The target is a DUF1573 domain-containing protein from Bacteroidota, or possibly one domain of it.

Target sequence: MKKIGILILFAFFVFQIQAQQKTTKKTTRVVLKFNETTFQYGNIYYGSEGTHAFKFVNAGSEPLLLSRPRSSCGCTVPTWPKAPILPGDSGTINVAYNTHILGEFNKTVTVHSNAPKPVVLHIHGKVVPRPKPMLPVKQTDKGGTPINK

Starting minibinder sequence: SAYMHIIQYLIALQFFDSEEDQDTVREAVIVKMKIMSTLEEIAEAEGDEEERERLEKELMELFSSYFRKLFKLA

Predicted structure:
């Protein structure tokens, strides 16, 4: 079945080149706009959740289609919208840092699409060790038990 | 418009099962959209030889990218 899929991609390409229509619009038609492109985790404990959702909107006039986001080592993108995002619609890019890596981190996720330029998302923070109790915390009760009758 | 490219994307995906192939199809469609956009820019740059030359070079790189992705799917 892959041969049919490849032929479709090729045939549509050839057909669309021949049928090219000049548009009158001069502004960017696809606009990938994030609410914020940087997120600060602060200090987080080893083994904690290192997740964050970056929200975006298609602020353009044409459908937006994303490529799989590319992330730095230690950072993943477990969920992101694979379906087209229509004008005015929004979505999220969920990122996750591996909090089993101690120390400061400064990682990026690059979001490519049919918009003219890619968007680079940044996450910053520091994974710190969990405090280790030196001795068990003991419950200290007051002496004596009151007796009611 | 970009809606035709989206329809092509949705149809073509039916013929590929793996996530890797589906990612490649998505990227190929994105490159095709950029090819069409660049062709429009070239048509609108009549009379600006430097801009036409820059756009034609970009166009050749996009064509190469598109067909590399088709070969990857083969």
């Amino acid at each position: 079945m892959k041969k049919i899929g490849i032929l479709i991609l090729f045939a549509f390409f050839v057909f669309q080149i021949q049928a090219q229509q000049k548009t009158t619009k001069k502004t960017t038609r696809v606009v990938l706009k994030f609410n914020e492109t940087t997120f600060q985790y602060g200090n987080i404990y080893y083994g904690s959740e290192g997740t964050h959702a970056f929200k975006f909107v298609n602020a353009g006039s044409e459908p937006l289609l994303l490529s799989r986001p590319r992330s730095s080592c230690g950072c993943t993108v477990p969920t992101w919208p694979k379906a087209p995002i229509l004008p005015g619609d929004s979505g999220t890019i969920n990122v996750a840092y591996n909090t089993h890596i101690l120390g400061e981190f400064n990682k990026t996720v690059t979001v490519h699409s049919n918009a003219p330029k890619p968007v680079v998302l940044h996450i910053h923070g520091k994974v710190v060790p969990r405090p280790k109790p030196m001795l068990p915390v003991k419950q200290t009760d007051k002496g004596g038990t009151p007796i009611n009758k | 418009s970009a809606y035709m490219h989206i329809i092509q994307y949705l149809i073509a995906l039916q013929f590929f099962d793996s996530e890797e192939d589906q990612d490649t199809v998505r990227e190929a469609v994105i490159v095709k959209m950029k090819i069409m956009s660049t062709l429009e820019e070239i048509a609108e740059a009549e009379g600006d030889e430097e801009e036409r030359e820059r756009l034609e070079k970009e166009l050749m790189e996009l064509f190469s990218s598109y067909f590399r992705k088709l070969f990857k799917l083969a």

All structures and outcomes described here are computational predictions, and none has been checked by experiment.

## Trial 1: K32E

K32E, in binder helix 2, improves the modelled interface, and the variant becomes the incumbent, the design on which further substitutions are made. Glu32 keeps the lysine's packing against target Phe13 but gives up its hydrogen bond to target Gln16, which binder His5 takes over. Binder Glu27 gains a salt bridge to target Arg70, while helix 3 loses some contacts. Since Glu32 finds no charged partner, the benefit may come from removing the lysine.

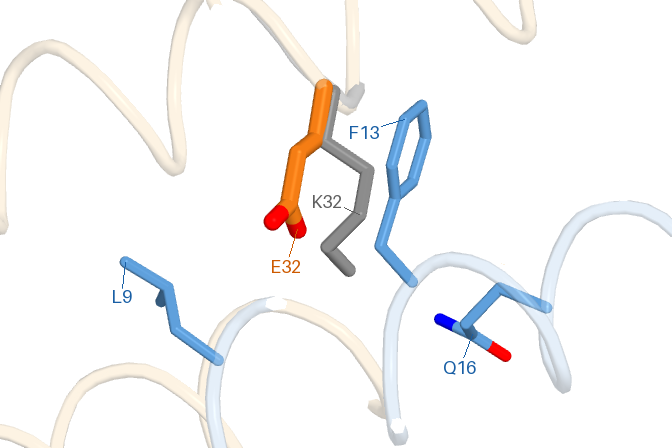
K32E is shown with the old side chain in gray, the new one in orange, and target Leu9, Phe13 and Gln16 in blue. Throughout, dashed lines are the polar contacts of just the one model drawn; the text follows the consensus of the predictions, so the two can differ.

## Trial 2: Y9L/F16Y

The predicted effect of Y9L/F16Y is neutral, and the incumbent stays. In helix 1, leucine rests against target Leu65 as the tyrosine did. In the following loop, binder Tyr16 adds hydrogen bonds to the backbone of target Lys2 and Ile6 but stops packing against the latter. Other binder contacts with target Leu65 and Leu66 disappear, so gains and losses may cancel.

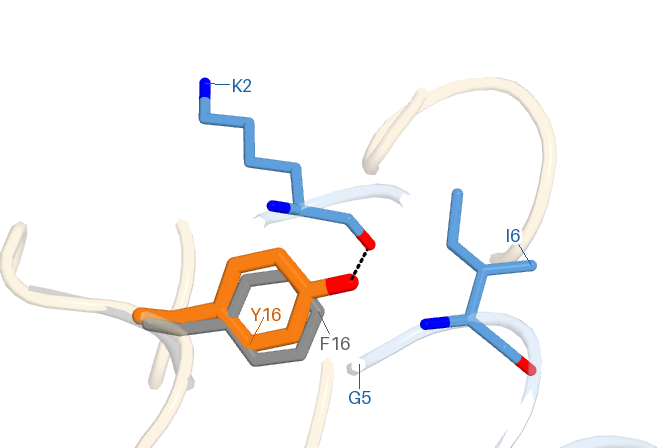
F16Y is shown with target Lys2, Gly5 and Ile6.

## Trial 3: F16Y/Y66F

F16Y/Y66F leaves the modelled interface about as good as before and is not kept. Binder Tyr16 again hydrogen bonds to the backbone of target Lys2 and Ile6, without a net benefit. In helix 3, Phe66 preserves the packing against target Phe13, which suggests that this contact does not need the tyrosine hydroxyl.

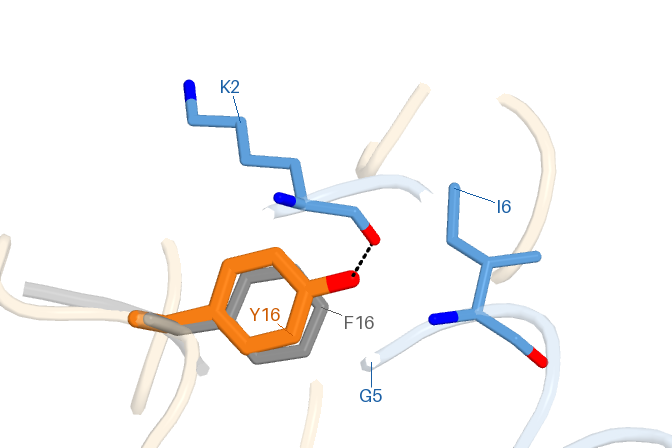
Target Lys2, Gly5 and Ile6 are drawn around F16Y.

## Trial 4: S37R/Y66F

S37R/Y66F is computed to make little difference, so the incumbent stands. Binder Ser37, in helix 2, has no stable target contact, and the longer arginine only grazes target Arg29, a like-charged partner. Binder Phe66 again lies against target Phe13. Neither substitution adds a substantial interaction, and some contacts with target Glu62 and Leu65 drop away.

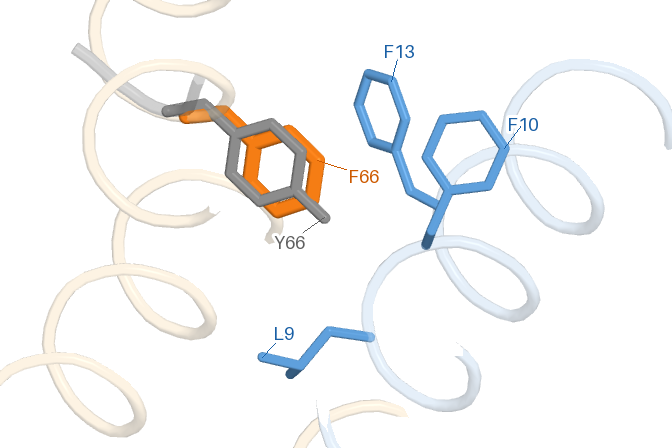
Y66F appears with target Leu9, Phe10 and Phe13.

## Trial 5: E32D

With E32D the modelled interface deteriorates, and binder Glu32 is retained. Glutamate packs against target Phe13, whereas the shorter aspartate scarcely reaches Phe13 or Gln16. Contacts with target Glu62 and Leu65 are lost, although helix 3 gains others. Aspartate is a poor helix former and holds its charge close to the backbone, which may make it a bad fit for helix 2.

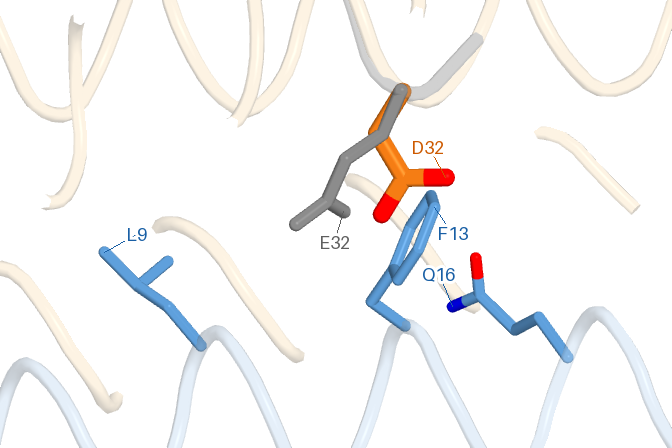
E32D is shown with target Leu9, Phe13 and Gln16.

## Trial 6: Q8E/Y9L/S37R

The predicted effect of Q8E/Y9L/S37R is positive, and all three substitutions pass into the incumbent. Binder Glu8 loses the glutamine's hydrogen bond to the backbone of target Leu9 but still packs against that residue and Phe12. Binder Leu9 maintains contact with target Leu65, and binder Arg37 remains marginal.

Elsewhere, the backbone of binder Ser1 gains a hydrogen bond to target Gln16 and binder Ile11 meets target Phe12, while some contacts with target Glu62 and Leu65 are lost. Helix 1 may therefore sit better against the target's N-terminal helix. Q8E is the only substitution not seen in an earlier neutral trial, but its effect is not isolated.

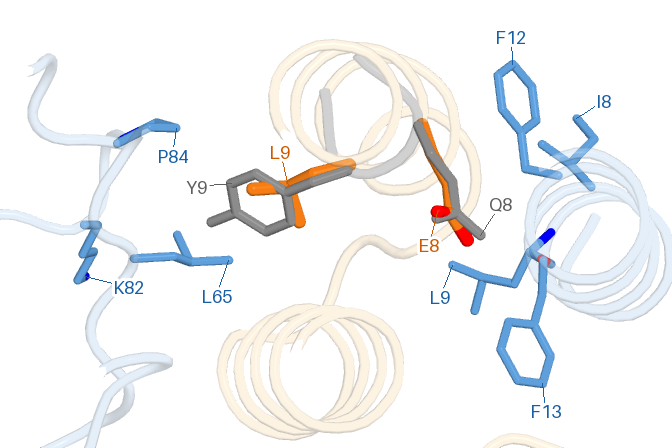
Q8E and Y9L are shown with target residues including Leu9, Phe12, Leu65 and Pro84.

## Trial 7: F16Y

F16Y alone is computed to be strongly unfavorable and is rejected. In the incumbent, Phe16 packs against target Lys2 and Gly5. The variant cannot be placed reliably on the target, so there are no new contacts to explain the result. The same tyrosine is tolerated in trials 2 and 3, suggesting that its effect depends on the rest of the binder sequence.

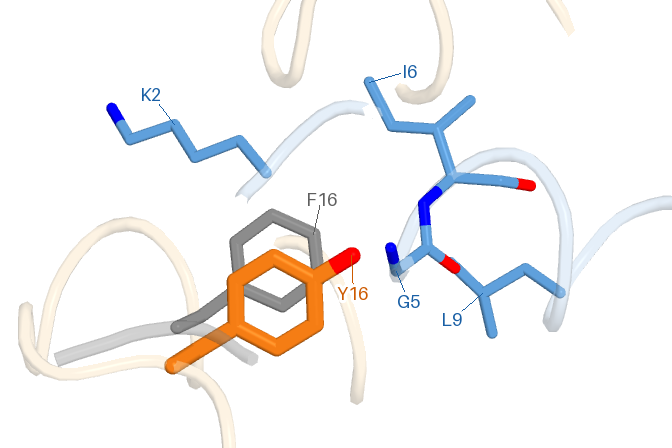
The F16Y variant is laid onto the incumbent's pose, with target Lys2, Gly5, Ile6 and Leu9.

## Trial 8: Y66F

On its own, Y66F has no appreciable predicted effect, and the incumbent keeps Tyr66. Either ring packs against target Phe13. The binder gains further contacts with target Phe13 and Pro84 but loses the packing of its Met36 against target Gln20. As in trials 3 and 4, the hydroxyl appears dispensable.

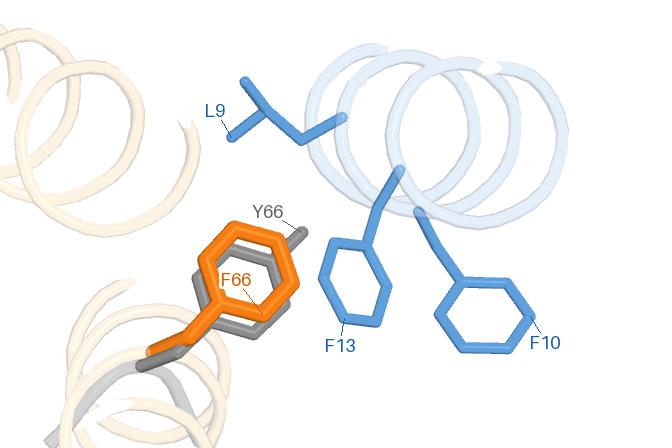
Target Leu9, Phe10 and Phe13 are drawn beside Y66F.

## Trial 9: F16D/D21E/V29A

The modelled interface deteriorates under F16D/D21E/V29A, and the set is discarded. Binder Asp16 loses the ring's packing against target Lys2 and Gly5, and binder Ala29 hardly reaches target Leu65, which the valine contacts. Binder Glu21 preserves the salt bridge to target Lys2. Helix 1 also loses contacts with the target helix. Reduced hydrophobic packing is a plausible cause, although the substitutions cannot be separated.

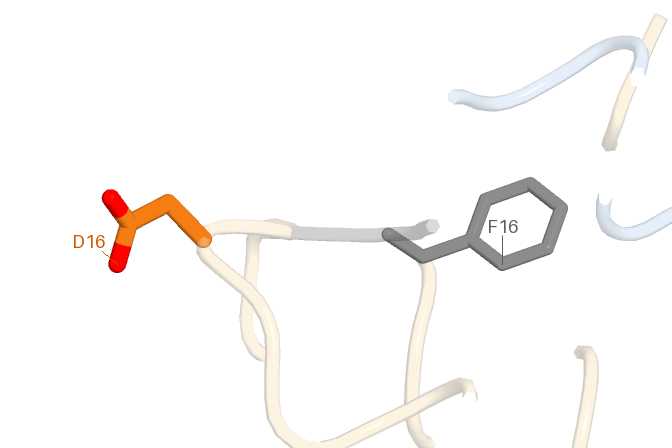
F16D is shown with the old binder laid onto the new pose and no target residue close enough to draw.

## Trial 10: E19K

E19K has a large negative predicted effect and is not adopted. Binder Glu19, early in helix 2, forms a salt bridge with target Arg68, whereas lysine makes no lasting target contact. The charge reversal probably replaces attraction with repulsion, and new contacts elsewhere with target Ser67 and Gln20 do not compensate.

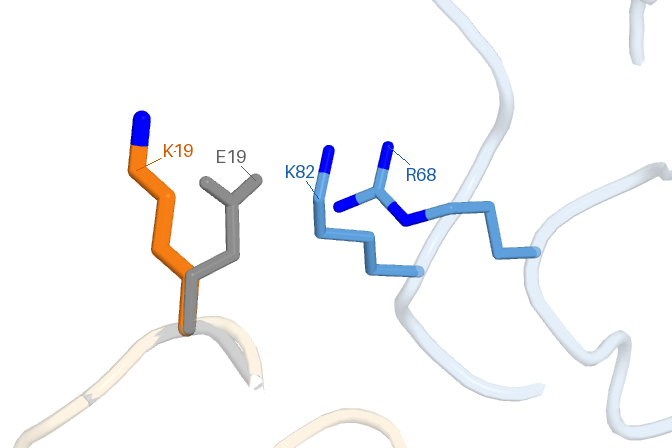
E19K appears with target Arg68 and Lys82.

## Trial 11: L10K/F16Y

L10K/F16Y is computed to be favorable, and the pair joins the incumbent. Binder Tyr16 keeps the packing against target Lys2 and Gly5 and adds hydrogen bonds to the backbone of target Lys2 and Ile6. Binder Met4, Leu9 and Glu19 gain packing against target Phe15, Pro84 and Arg68, respectively, while binder Val25 and Met36 lose some.

This variant differs from that of trial 7 only by L10K, so the lysine makes the difference when Tyr16 is present. Direct contacts do not explain why, since neither residue at binder position 10 engages the target steadily. An indirect effect on helix 1 is possible.

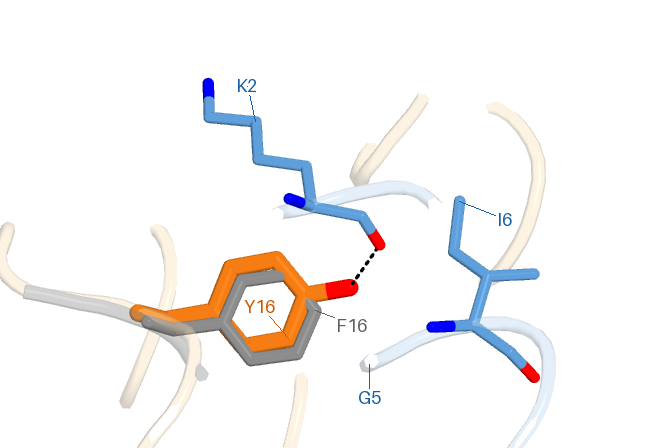
F16Y is drawn beside target Lys2, Gly5 and Ile6.

## Trial 12: R26Y/E40W/Y66M

With R26Y/E40W/Y66M the modelled interface deteriorates sharply, and the incumbent stays. Before the change, binder Arg26 and Tyr66 hydrogen bond to the backbone of target Lys82 and Leu9, respectively, and binder Glu40 to target Gln20. The variant yields no dependable binding arrangement. Bulky aromatics may fit poorly at the polar sites on helix 2, but no single substitution can be blamed.

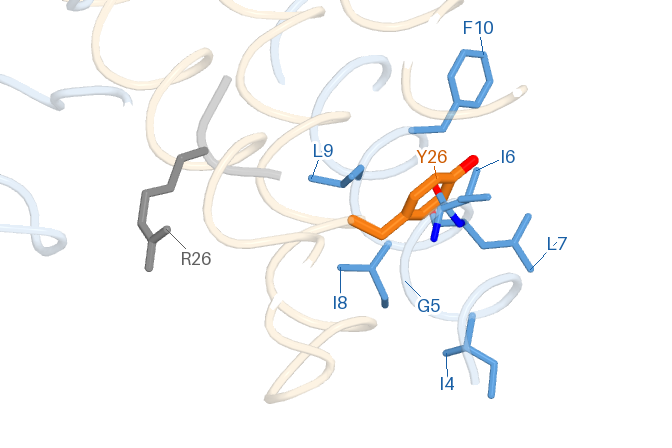
R26Y is shown with the variant laid onto the incumbent's pose, alongside target Ile4 through Phe10.

## Trial 13: I6V/E27H/E44Q

The predicted effect of I6V/E27H/E44Q is strongly negative, and none of the three is kept. Binder Val6 still packs against target Pro63 and Pro84. Binder His27 loses the glutamate's faint contact with target Ser67, and position 44 trades marginal contact with target Lys25 and Lys26 for Thr24. Binder Arg26 also loses its hydrogen bond to the backbone of target Lys82. These modest changes do not account for so large an effect, although removing acidic residues near basic parts of the target may contribute.

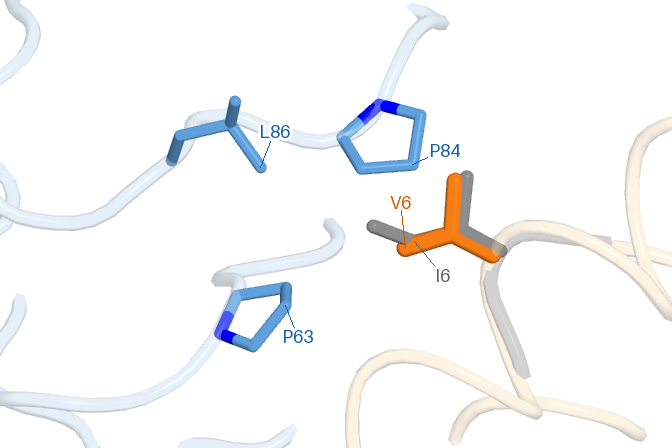
I6V is shown with target Pro63, Pro84 and Leu86.

## Trial 14: Y3S/E8R

Y3S/E8R is computed to be unfavorable, leaving the incumbent in place. Binder Tyr3 lies against target Pro63 and Leu86, a nonpolar patch that the small serine no longer engages. Binder Arg8 contacts target Phe13 instead of Leu9 and Phe12, and binder Ala2, Met4 and Ile7 also lose packing. Either substitution, or both, may loosen the fit of helix 1.

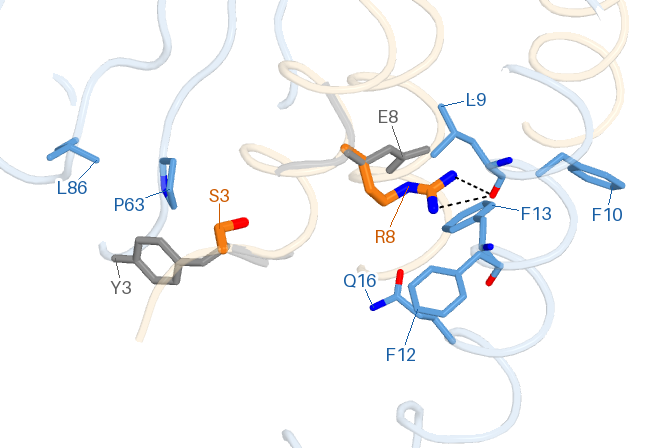
Y3S and E8R appear with target residues including Leu9, Phe12, Phe13, Pro63 and Leu86.

## Trial 15: Y16V/E32A

Y16V/E32A is roughly neutral in the prediction and is not carried forward. Binder Val16 keeps contact with target Lys2 but loses the hydrogen bonds and the packing against target Gly5. Binder Ala32 only brushes target Phe13. New packing of binder Arg26 against target Leu65 and binder Phe67 against target Phe13 may compensate. Neither Tyr16 nor Glu32 seems essential to the binder in this setting.

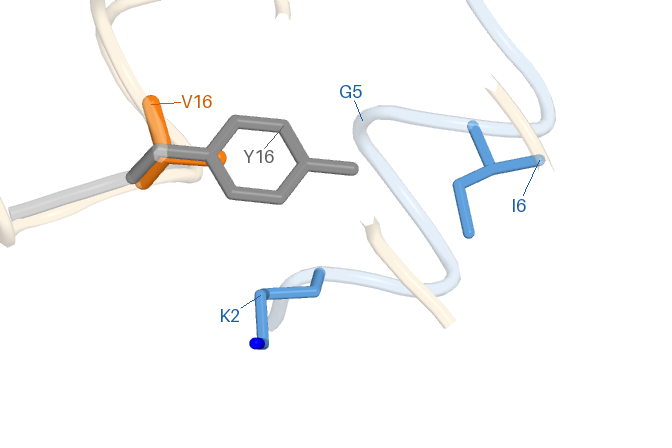
Y16V is shown with target Lys2, Gly5 and Ile6.

## Trial 16: E32Q

The modelled interface neither improves nor deteriorates appreciably with E32Q, so Glu32 stays. Glutamine, similar in size but uncharged, preserves the packing against target Phe13 and adds a hydrogen bond to the backbone of target Leu9. This supports the inference that binder position 32 does not require a negative charge.

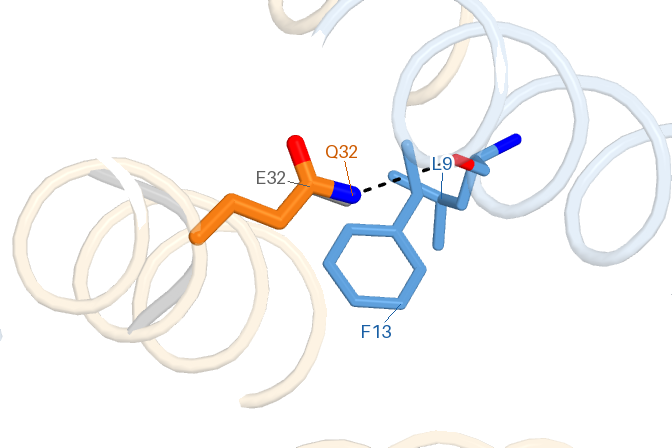
E32Q is drawn with target Leu9 and Phe13.

## Trial 17: E27Q/E41A

E27Q/E41A is computed to be highly unfavorable and is rejected. Binder Gln27 loses the slight contact with target Ser67, and position 41 has no stable target contact before or after. Elsewhere, binder Glu19 loses its salt bridge and packing with target Arg68, echoing trial 10, and binder Met33 leaves target Leu65. As in trial 13, Glu27 is removed along with another glutamate, suggesting that negative charge on helix 2 helps orient the binder.

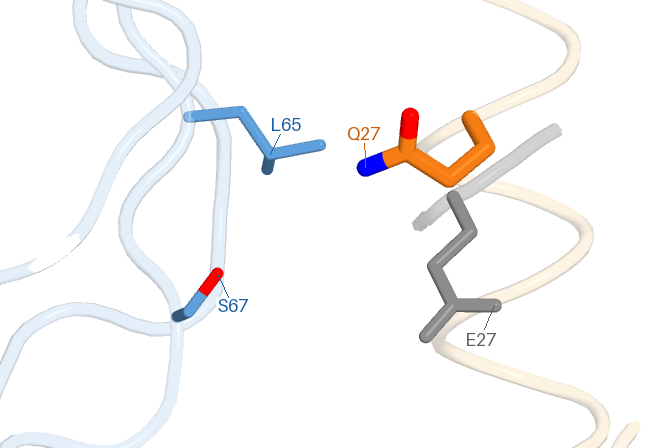
E27Q appears with target Leu65 and Ser67.

## Trial 18: E44D

The predicted effect of E44D is negligible, and the incumbent is unchanged. Binder Glu44 only skims target Lys25 and Lys26, and the shorter aspartate has no persistent contact. The peripheral location and conserved charge probably explain the tolerance.

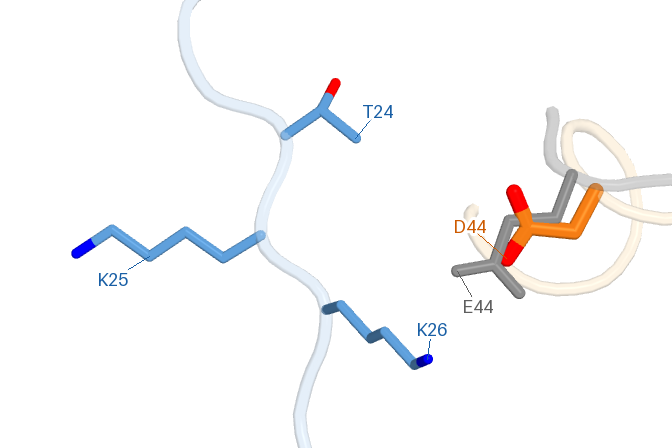
E44D is shown with target Thr24, Lys25 and Lys26.

## The resulting design and the target's preferences

The best design is the incumbent from trial 11, which carries Q8E/Y9L/L10K/F16Y/K32E/S37R. Its interface is predicted with confidence and is computed to be far more favorable than that of the starting design.

Final sequence: SAYMHIIELKIALQFYDSEEDQDTVREAVIVEMKIMRTLEEIAEAEGDEEERERLEKELMELFSSYFRKLFKLA

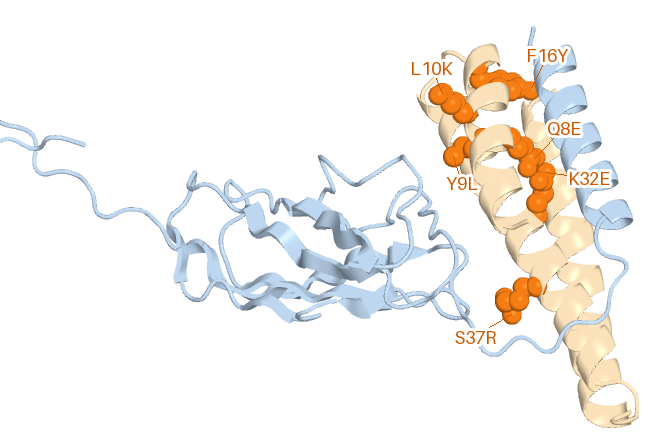
The whole final complex is shown with the target in pale blue, the binder in pale orange and the side chains that differ from the start as orange spheres.

The predictions favor a binder that covers both the target's hydrophobic N-terminal helix and the loops around target Pro63, Leu65 and Pro84. On the helix, binder Met4, Ile7 and Ile11 meet target Phe12, while binder Ile35, Met36, Phe63 and Tyr66 surround target Phe13, with phenylalanine serving equally at position 66. On the loops, the packing comes from aromatic or nonpolar side chains at binder positions 3, 6, 9, 29, 30 and 33. Most of these assignments rest on modelled contacts rather than isolated substitutions.

The predictions also favor acidic residues on binder helix 2, where Glu19 and Asp23 pair with target Arg68 and Asp21 with target Lys2. The evidence is clearest for Glu19. Binder Glu27 and the hydrogen-bonding Arg26 and Glu40 also appear worth keeping, although they are changed only in combinations. Position 32 accepts glutamate or glutamine, and alanine alongside Y16V. Position 16 suits a side chain that packs against target Lys2, with tyrosine giving a predicted gain only together with binder Lys10.

The predictions disfavor lysine at binder position 19, lysine or aspartate at 32, and combinations that strip negative charge from helix 2 at Glu27 and a second site. They also disfavor the combinations that shrink binder Tyr3 or Val29, put aspartate at 16 or arginine at 8, or place bulky aromatics at 26 and 40.